# A helical minibinder at the surface of a streptococcal PEGA domain

## The starting design and its site

The starting design is an 85-residue minibinder that lays its third helix across a PEGA domain-containing protein from Streptococcus.

Target sequence: MSEITVSRQTGLVGVLMKVNVYINGECVANLSKDETVTLPLPEGLDMVKLYVDQRGAFTRSKEVIVKAGQTAVIKASAMKTLLGIFGKILGIPYLSIEVTD

Starting design: SLREYMERVIRDVLEKDGVKVRDYIIEGVADFAAEAVLREFRRRKLSEDEKKEVILENLDTAIDMTLGLQELADMFDERRGIRPN

Folding the sequences together gives this model.
């Protein structure tokens, strides 16, 4: 079974709320601070589109492609969070995803 | 009070992780967050569960705001501390 690893490494940014993980648009996990999970890919797929959020569209990360066996690391920026508070008008996300092998 | 409660939560979260933040930032952010919560309570008729969710959302935002403002303040102090005098 193909799978990916997703790791939340956001520190104190958004710490009181879980990060929702979406694979091909469907929420498959809710991660607490520093949590790491292994997620199965939909049957027959060796890669997927992945994004995360905490409270809807304006906290949504950019979408990334993750291949089977890769690790998606969820990061956050306090400075982007400041801009994102003002940028609910401007749509600047503070969550990002780094893919590693 | 709500403001005092929110400030205590912010401080407890920061202390648990050993993160130090300037008092004036915490105080200002707690004031801002408490006012945002009270404004929402005045605008909407909320169940008890909804009130808890509004407080949680604003606490989470407050912690993020505190961290961002601290980072900004550090940047300004770093530039002043690098001055030859």
């Amino acid at each position: 079974m193909s799978e990916i690893t997703v790791s939340r490494q956001t520190g104190l940014v958004g710490v009181l709320m879980k990060v929702n993980v979406y694979i091909n648009g469907e929420c498959v996990a809710n991660l607490s601070k520093d949590e790491t999970v292994t997620l199965p890919l939909p049957e027959g797929l060796d890669m997927v589109k992945l994004y995360v959020d905490q409270r809807g569209a304006f906290t949504r990360s950019k979408e990334v492609i993750v291949k089977a066996g890769q690790t998606a690391v969820i990061k956050a920026s306090a400075m982007k969070t400041l801009l994102g508070i003002f940028g609910k008008i401007l749509g600047i996300p503070y969550l990002s995803i780094e893919v590693t092998d | 009070s709500l403001r005092e409660y929110m400030e205590r939560v912010i401080r407890d979260v920061l202390e648990k992780d050993g993160v130090k933040v300037r008092d004036y930032i915490i105080e200002g952010v707690a004031d801002f967050a408490a006012e945002a919560v009270l404004r929402e309570f005045r605008r909407r008729k909320l169940s008890e569960d909804e009130k808890k969710e509004v407080i949680l959302e604003n606490l989470d935002t407050a912690i993020d705001m505190t961290l961002g403002l601290q980072e900004l303040a550090d940047m300004f102090d770093e530039r002043r501390g690098i001055r030859p005098n």

All structures and changes in binding described here are computed predictions, not measurements.

On the binder's third helix, Asp60 and Asp64 hydrogen-bond to the backbone of a target loop spanning Leu12 to Met17, while Leu56, Ile63 and Leu67 cover the loop's nonpolar side chains. Binder Thr61, Leu69, Glu71 and Leu72 meet a helical patch that includes target Met79, Leu82 and Ile85. From the first helix, binder Asp17 forms a salt bridge with target Lys33.

Each trial modifies the reference, meaning the best design so far, and is compared with it. A swap is carried forward only if the variant improves on the reference.

## Along the third helix

Trial 1 changes binder aspartate 64 to proline and is predicted to be damaging. The aspartate rests against target Val13 and Thr81 and hydrogen-bonds to the backbone of Gly14, whereas the variant cannot be placed reliably. Proline offers no equivalent bond and probably distorts the helix.

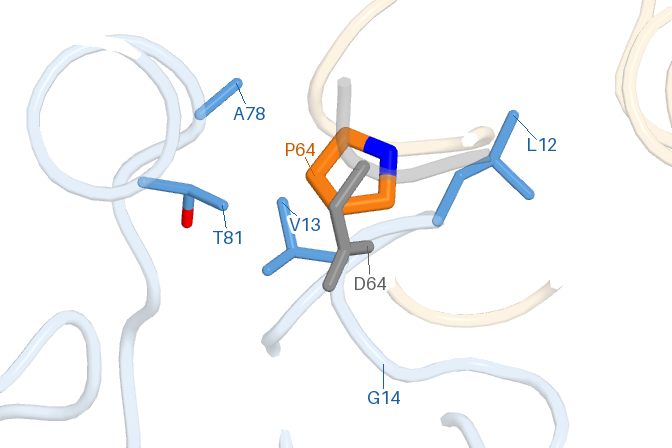
Aspartate 64 to proline, with the old side chain in gray, the new one in orange, and target residues including Val13, Gly14 and Thr81 in blue. Each close-up shows one of several predicted models, with close polar atoms joined by dashes; the discussion ignores those that don't recur across predictions.

In trial 2, binder aspartate 60 to lysine is computed to be unfavorable. Asp60 nestles among target Gly14, Leu16 and Met17, bonding to the backbone of Val15 and Leu16. No dependable arrangement emerges with lysine, whose long, cationic side chain presumably cannot reproduce those close bonds.

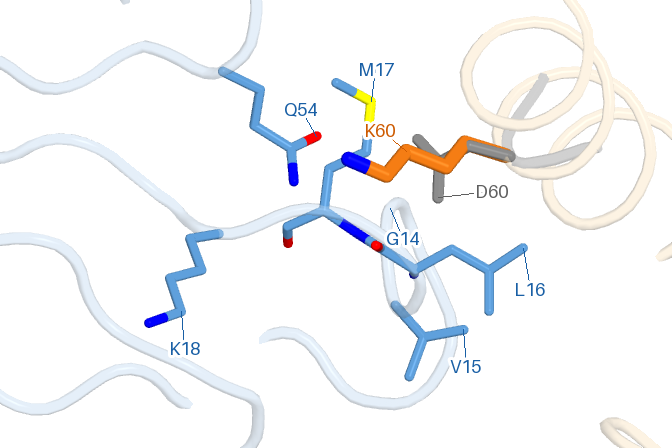
Aspartate 60 to lysine, with the variant laid onto the earlier pose beside target Gly14 through Lys18 and Gln54.

Binder glutamate 57 to glutamine, in trial 3, is predicted to be neutral. Packing against target Met17 gives way to a glancing contact with Arg55, suggesting that neither the charge nor that packing is essential.

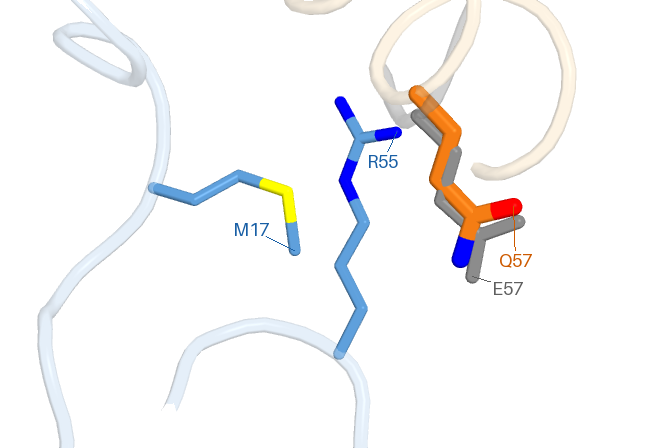
Glutamate 57 to glutamine, beside target Met17 and Arg55.

Trial 4 combines binder aspartate 60 to tryptophan with glutamate 71 to leucine, and the pair is predicted to be deleterious. The original residues engage the target's loop backbone and Met79, respectively, but the variant's position is uncertain. A bulky indole may crowd the loop, although the two effects cannot be separated.

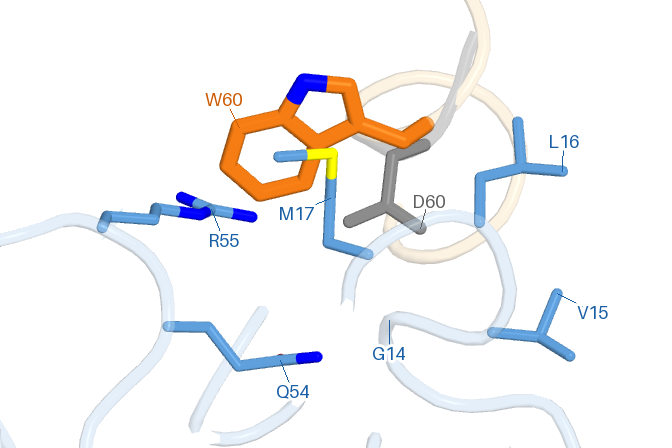
Aspartate 60 to tryptophan, with target Gly14 through Met17, Gln54 and Arg55.

Trial 5, binder leucine 69 to methionine, is predicted to be tolerated. Leucine packs against target Leu82 and methionine only grazes it, so a snug fit here appears dispensable.

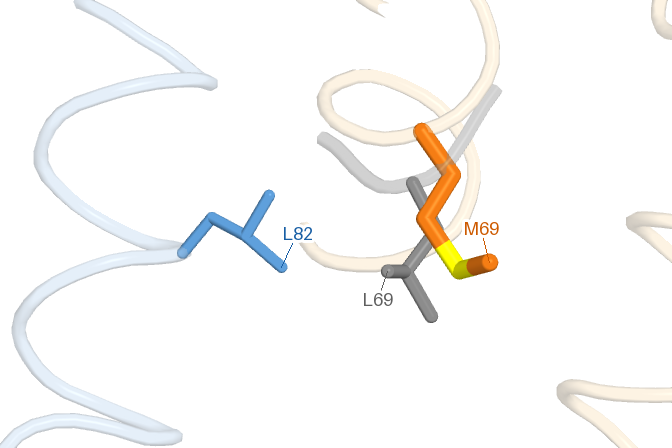
Leucine 69 to methionine, next to target Leu82.

In trial 6, binder aspartate 60 to isoleucine is computed to be neutral. The binder adopts a different pose, in which Ile60 lacks the backbone bonds and merely brushes target Met17 and Arg55. The outcome therefore does not show that isoleucine suits the original site.

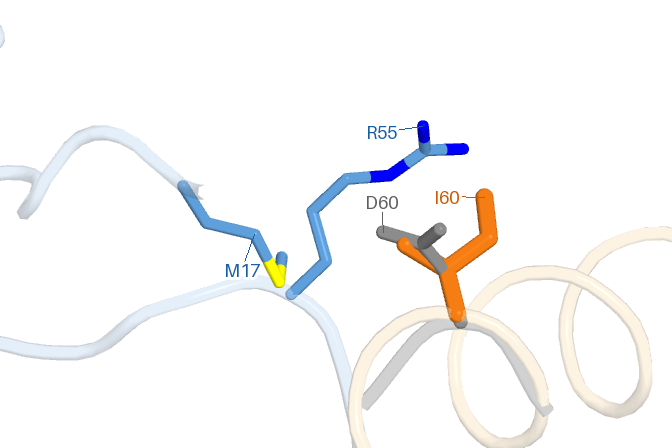
Aspartate 60 to isoleucine, with the old binder laid onto the new pose near target Met17 and Arg55.

Trial 7 pairs binder leucine 67 to histidine with leucine 69 to proline and is predicted to be damaging. Leu67 covers target Leu12 and Val13, and Leu69 meets target Leu82, but the variant finds no convincing placement. A polar ring on a nonpolar patch, a proline within the helix, or both could be responsible.

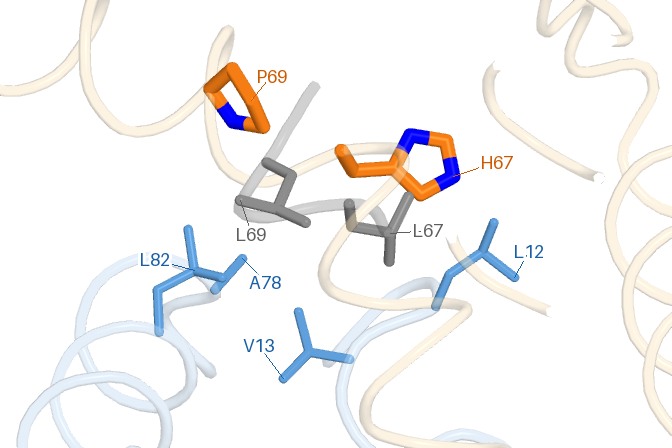
Leucine 67 to histidine and leucine 69 to proline, with target Leu12, Val13, Ala78 and Leu82.

## The target loop and its margins

Trial 8 changes binder leucine 14 to tryptophan, a swap computed to be unfavorable. This first-helix leucine only just reaches target Leu12, and with tryptophan the complex is poorly defined. So slight a contact explains little, though the larger ring may disturb the binder's own packing.

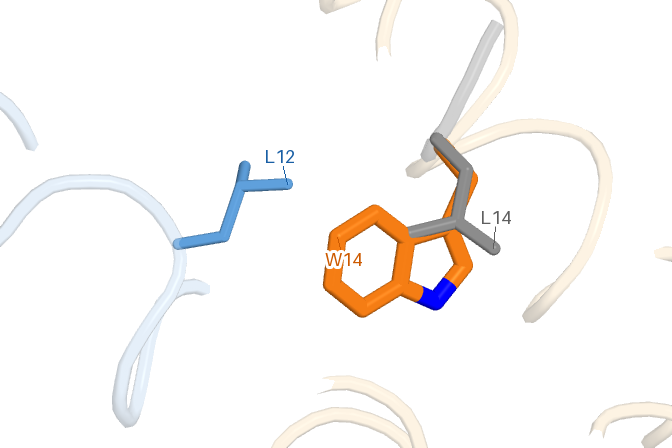
Leucine 14 to tryptophan, near target Leu12.

Binder threonine 61 to aspartate, in trial 9, is predicted to be tolerated. Packing against target Ile85 is exchanged for a salt bridge with target Arg55, and the gain may roughly offset the loss.

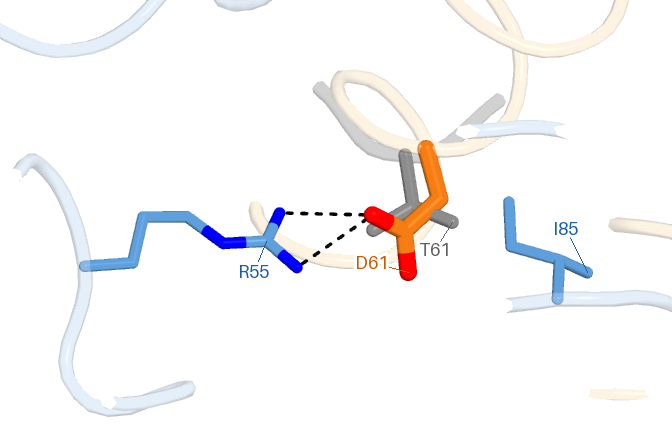
Threonine 61 to aspartate, with target Arg55 and Ile85.

In trial 10, binder aspartate 60 to asparagine is predicted to be strongly advantageous, and the variant replaces the starting design as the reference. Asparagine keeps the packing against target Gly14, Leu16 and Met17 and the backbone bonds to Val15 and Leu16, so contacts alone do not explain the gain. A neutral amide is plausibly cheaper to withdraw from water than a carboxylate, and it can donate hydrogen bonds as well as accept them.

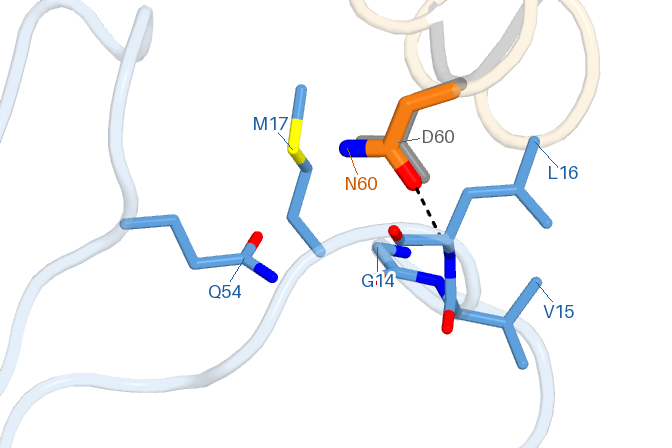
Aspartate 60 to asparagine, with target Gly14 through Met17 and Gln54.

Trial 11, binder leucine 59 to alanine, is computed to be favorable, and Ala59 joins Asn60 in the reference. Both side chains make only marginal contact with target Leu16, leaving the cause unclear. The small, helix-favoring alanine may give its neighbors room to settle.

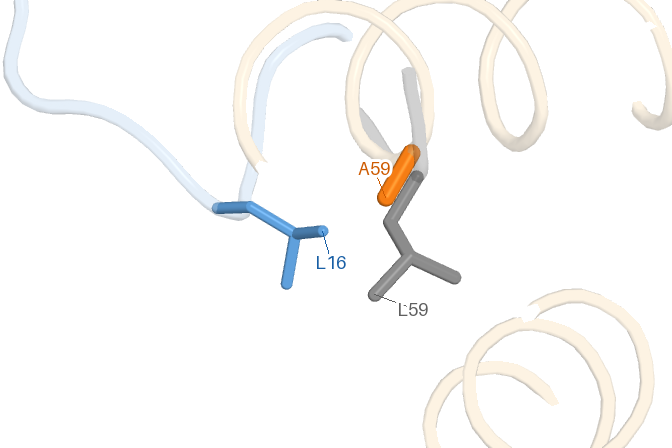
Leucine 59 to alanine, beside target Leu16.

Changing binder aspartate 17 to glutamate in trial 12 is predicted to be neutral. Either acid lies against target Leu12 and pairs with Lys33, whose flexibility probably absorbs the extra length.

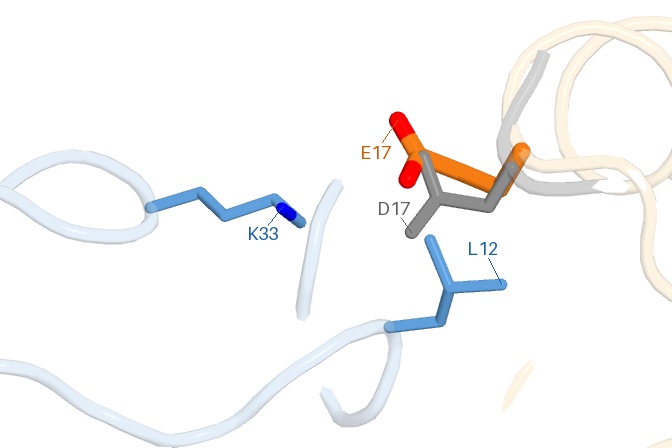
Aspartate 17 to glutamate, with target Leu12 and Lys33.

Trial 13, binder asparagine 60 to tyrosine, is predicted to be severely deleterious. Asparagine bonds to the backbone of target Val15 and Leu16, whereas the tyrosine variant has no trustworthy pose. Together with the earlier swaps here, this suggests that the original site requires a compact polar side chain.

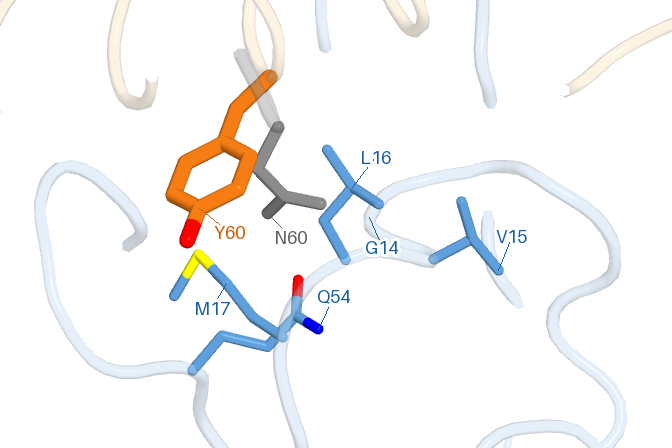
Asparagine 60 to tyrosine, with target Gly14 through Met17 and Gln54.

## Where the loop meets the helical patch

Trial 14 combines binder aspartate 17 to tyrosine with aspartate 64 to serine and is predicted to be beneficial, so both swaps enter the reference. Tyr17 gives up the salt bridge but lies against target Leu12 and Lys33. Ser64 preserves the aspartate's contacts with target Val13 and Thr81 and its bond to the Gly14 backbone. Elsewhere, binder Asn60 gains a hydrogen bond to target Gln54. This trial alone cannot apportion the credit.

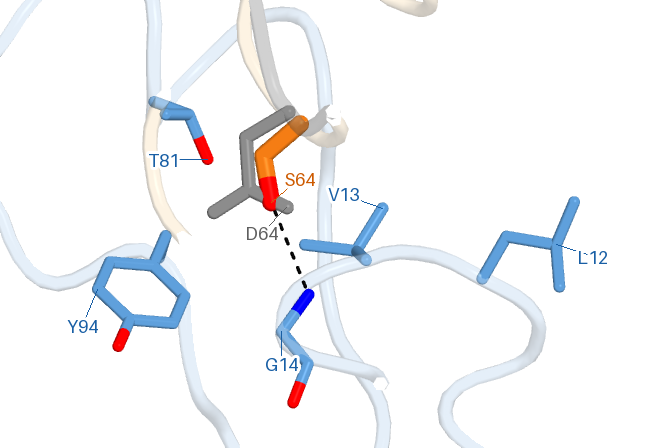
Aspartate 64 to serine, with target Leu12, Val13, Gly14, Thr81 and Tyr94.

In trial 15, binder glycine 68 to isoleucine is computed to be highly unfavorable. Glycine skims target Ala78, Met79 and Leu82, and isoleucine packs against the latter two. However, binder Ile63, Ser64 and Met65 lose their packing against target Val15, Val13 and Leu82, respectively. The branched side chain seems to act as a wedge, gaining local contact at its neighbors' expense.

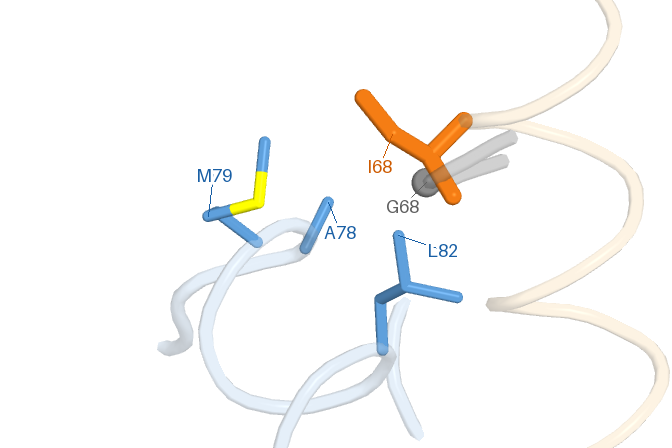
Glycine 68 to isoleucine, with target Ala78, Met79 and Leu82.

Trial 16 changes binder serine 64 to aspartate and is predicted to be damaging. Both residues contact target Val13 and Thr81 and bond to the Gly14 backbone, so the difference may lie in the cost of burying a charge. Because binder Tyr17 is retained, this comparison isolates a predicted preference for serine, while the tyrosine's own contribution remains unresolved.

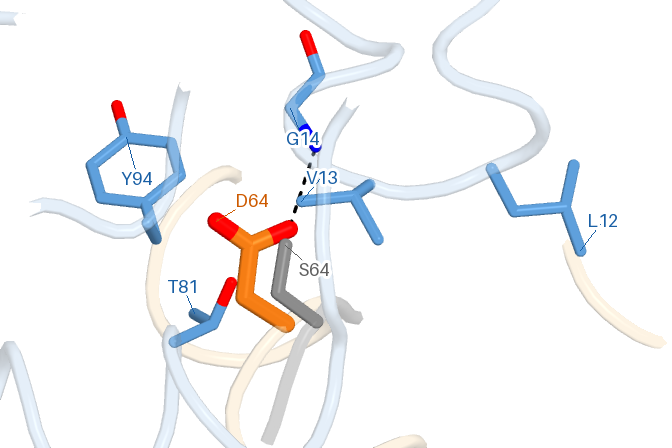
Serine 64 to aspartate, with target Leu12, Val13, Gly14, Thr81 and Tyr94.

## The interface as a whole

The best design is that of trial 14, carrying Tyr17, Ala59, Asn60 and Ser64. Its interface is modelled with confidence, and its swaps together are predicted to be strongly advantageous relative to the start.

Final design: SLREYMERVIRDVLEKYGVKVRDYIIEGVADFAAEAVLREFRRRKLSEDEKKEVILENANTAISMTLGLQELADMFDERRGIRPN

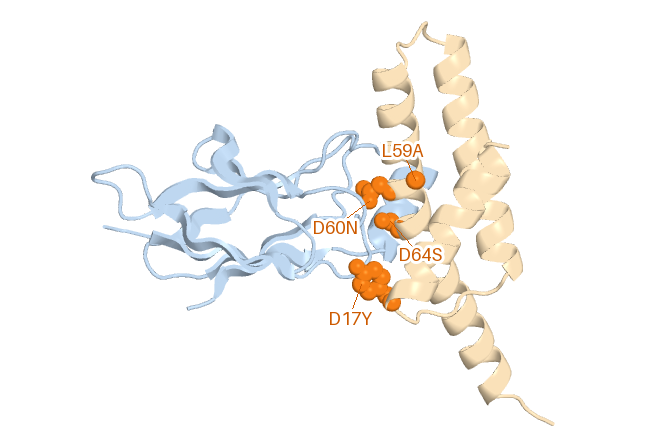
The final complex, with the target in pale blue, the binder in pale orange, and side chains that differ from the start as orange spheres.

The predictions favor a helix that presents small, uncharged hydrogen-bonding groups to the target loop: Asn60 for the backbone of Val15 and Leu16, and Ser64 for that of Gly14. Nonpolar side chains surround these anchors. Binder Leu56, Ile63 and Leu67 cover the loop, while Phe32, Met65 and Leu69 meet the patch formed by target Leu82, Ile85 and Phe86, although most of these are not tested individually. Binder positions 17, 57, 61 and 69 allow some variation.

The predictions also favor keeping the binder small at positions 59 and 68, with alanine over leucine and glycine over isoleucine. They argue against charge at 60 or 64, large rings at 14 or 60, and proline within the third helix.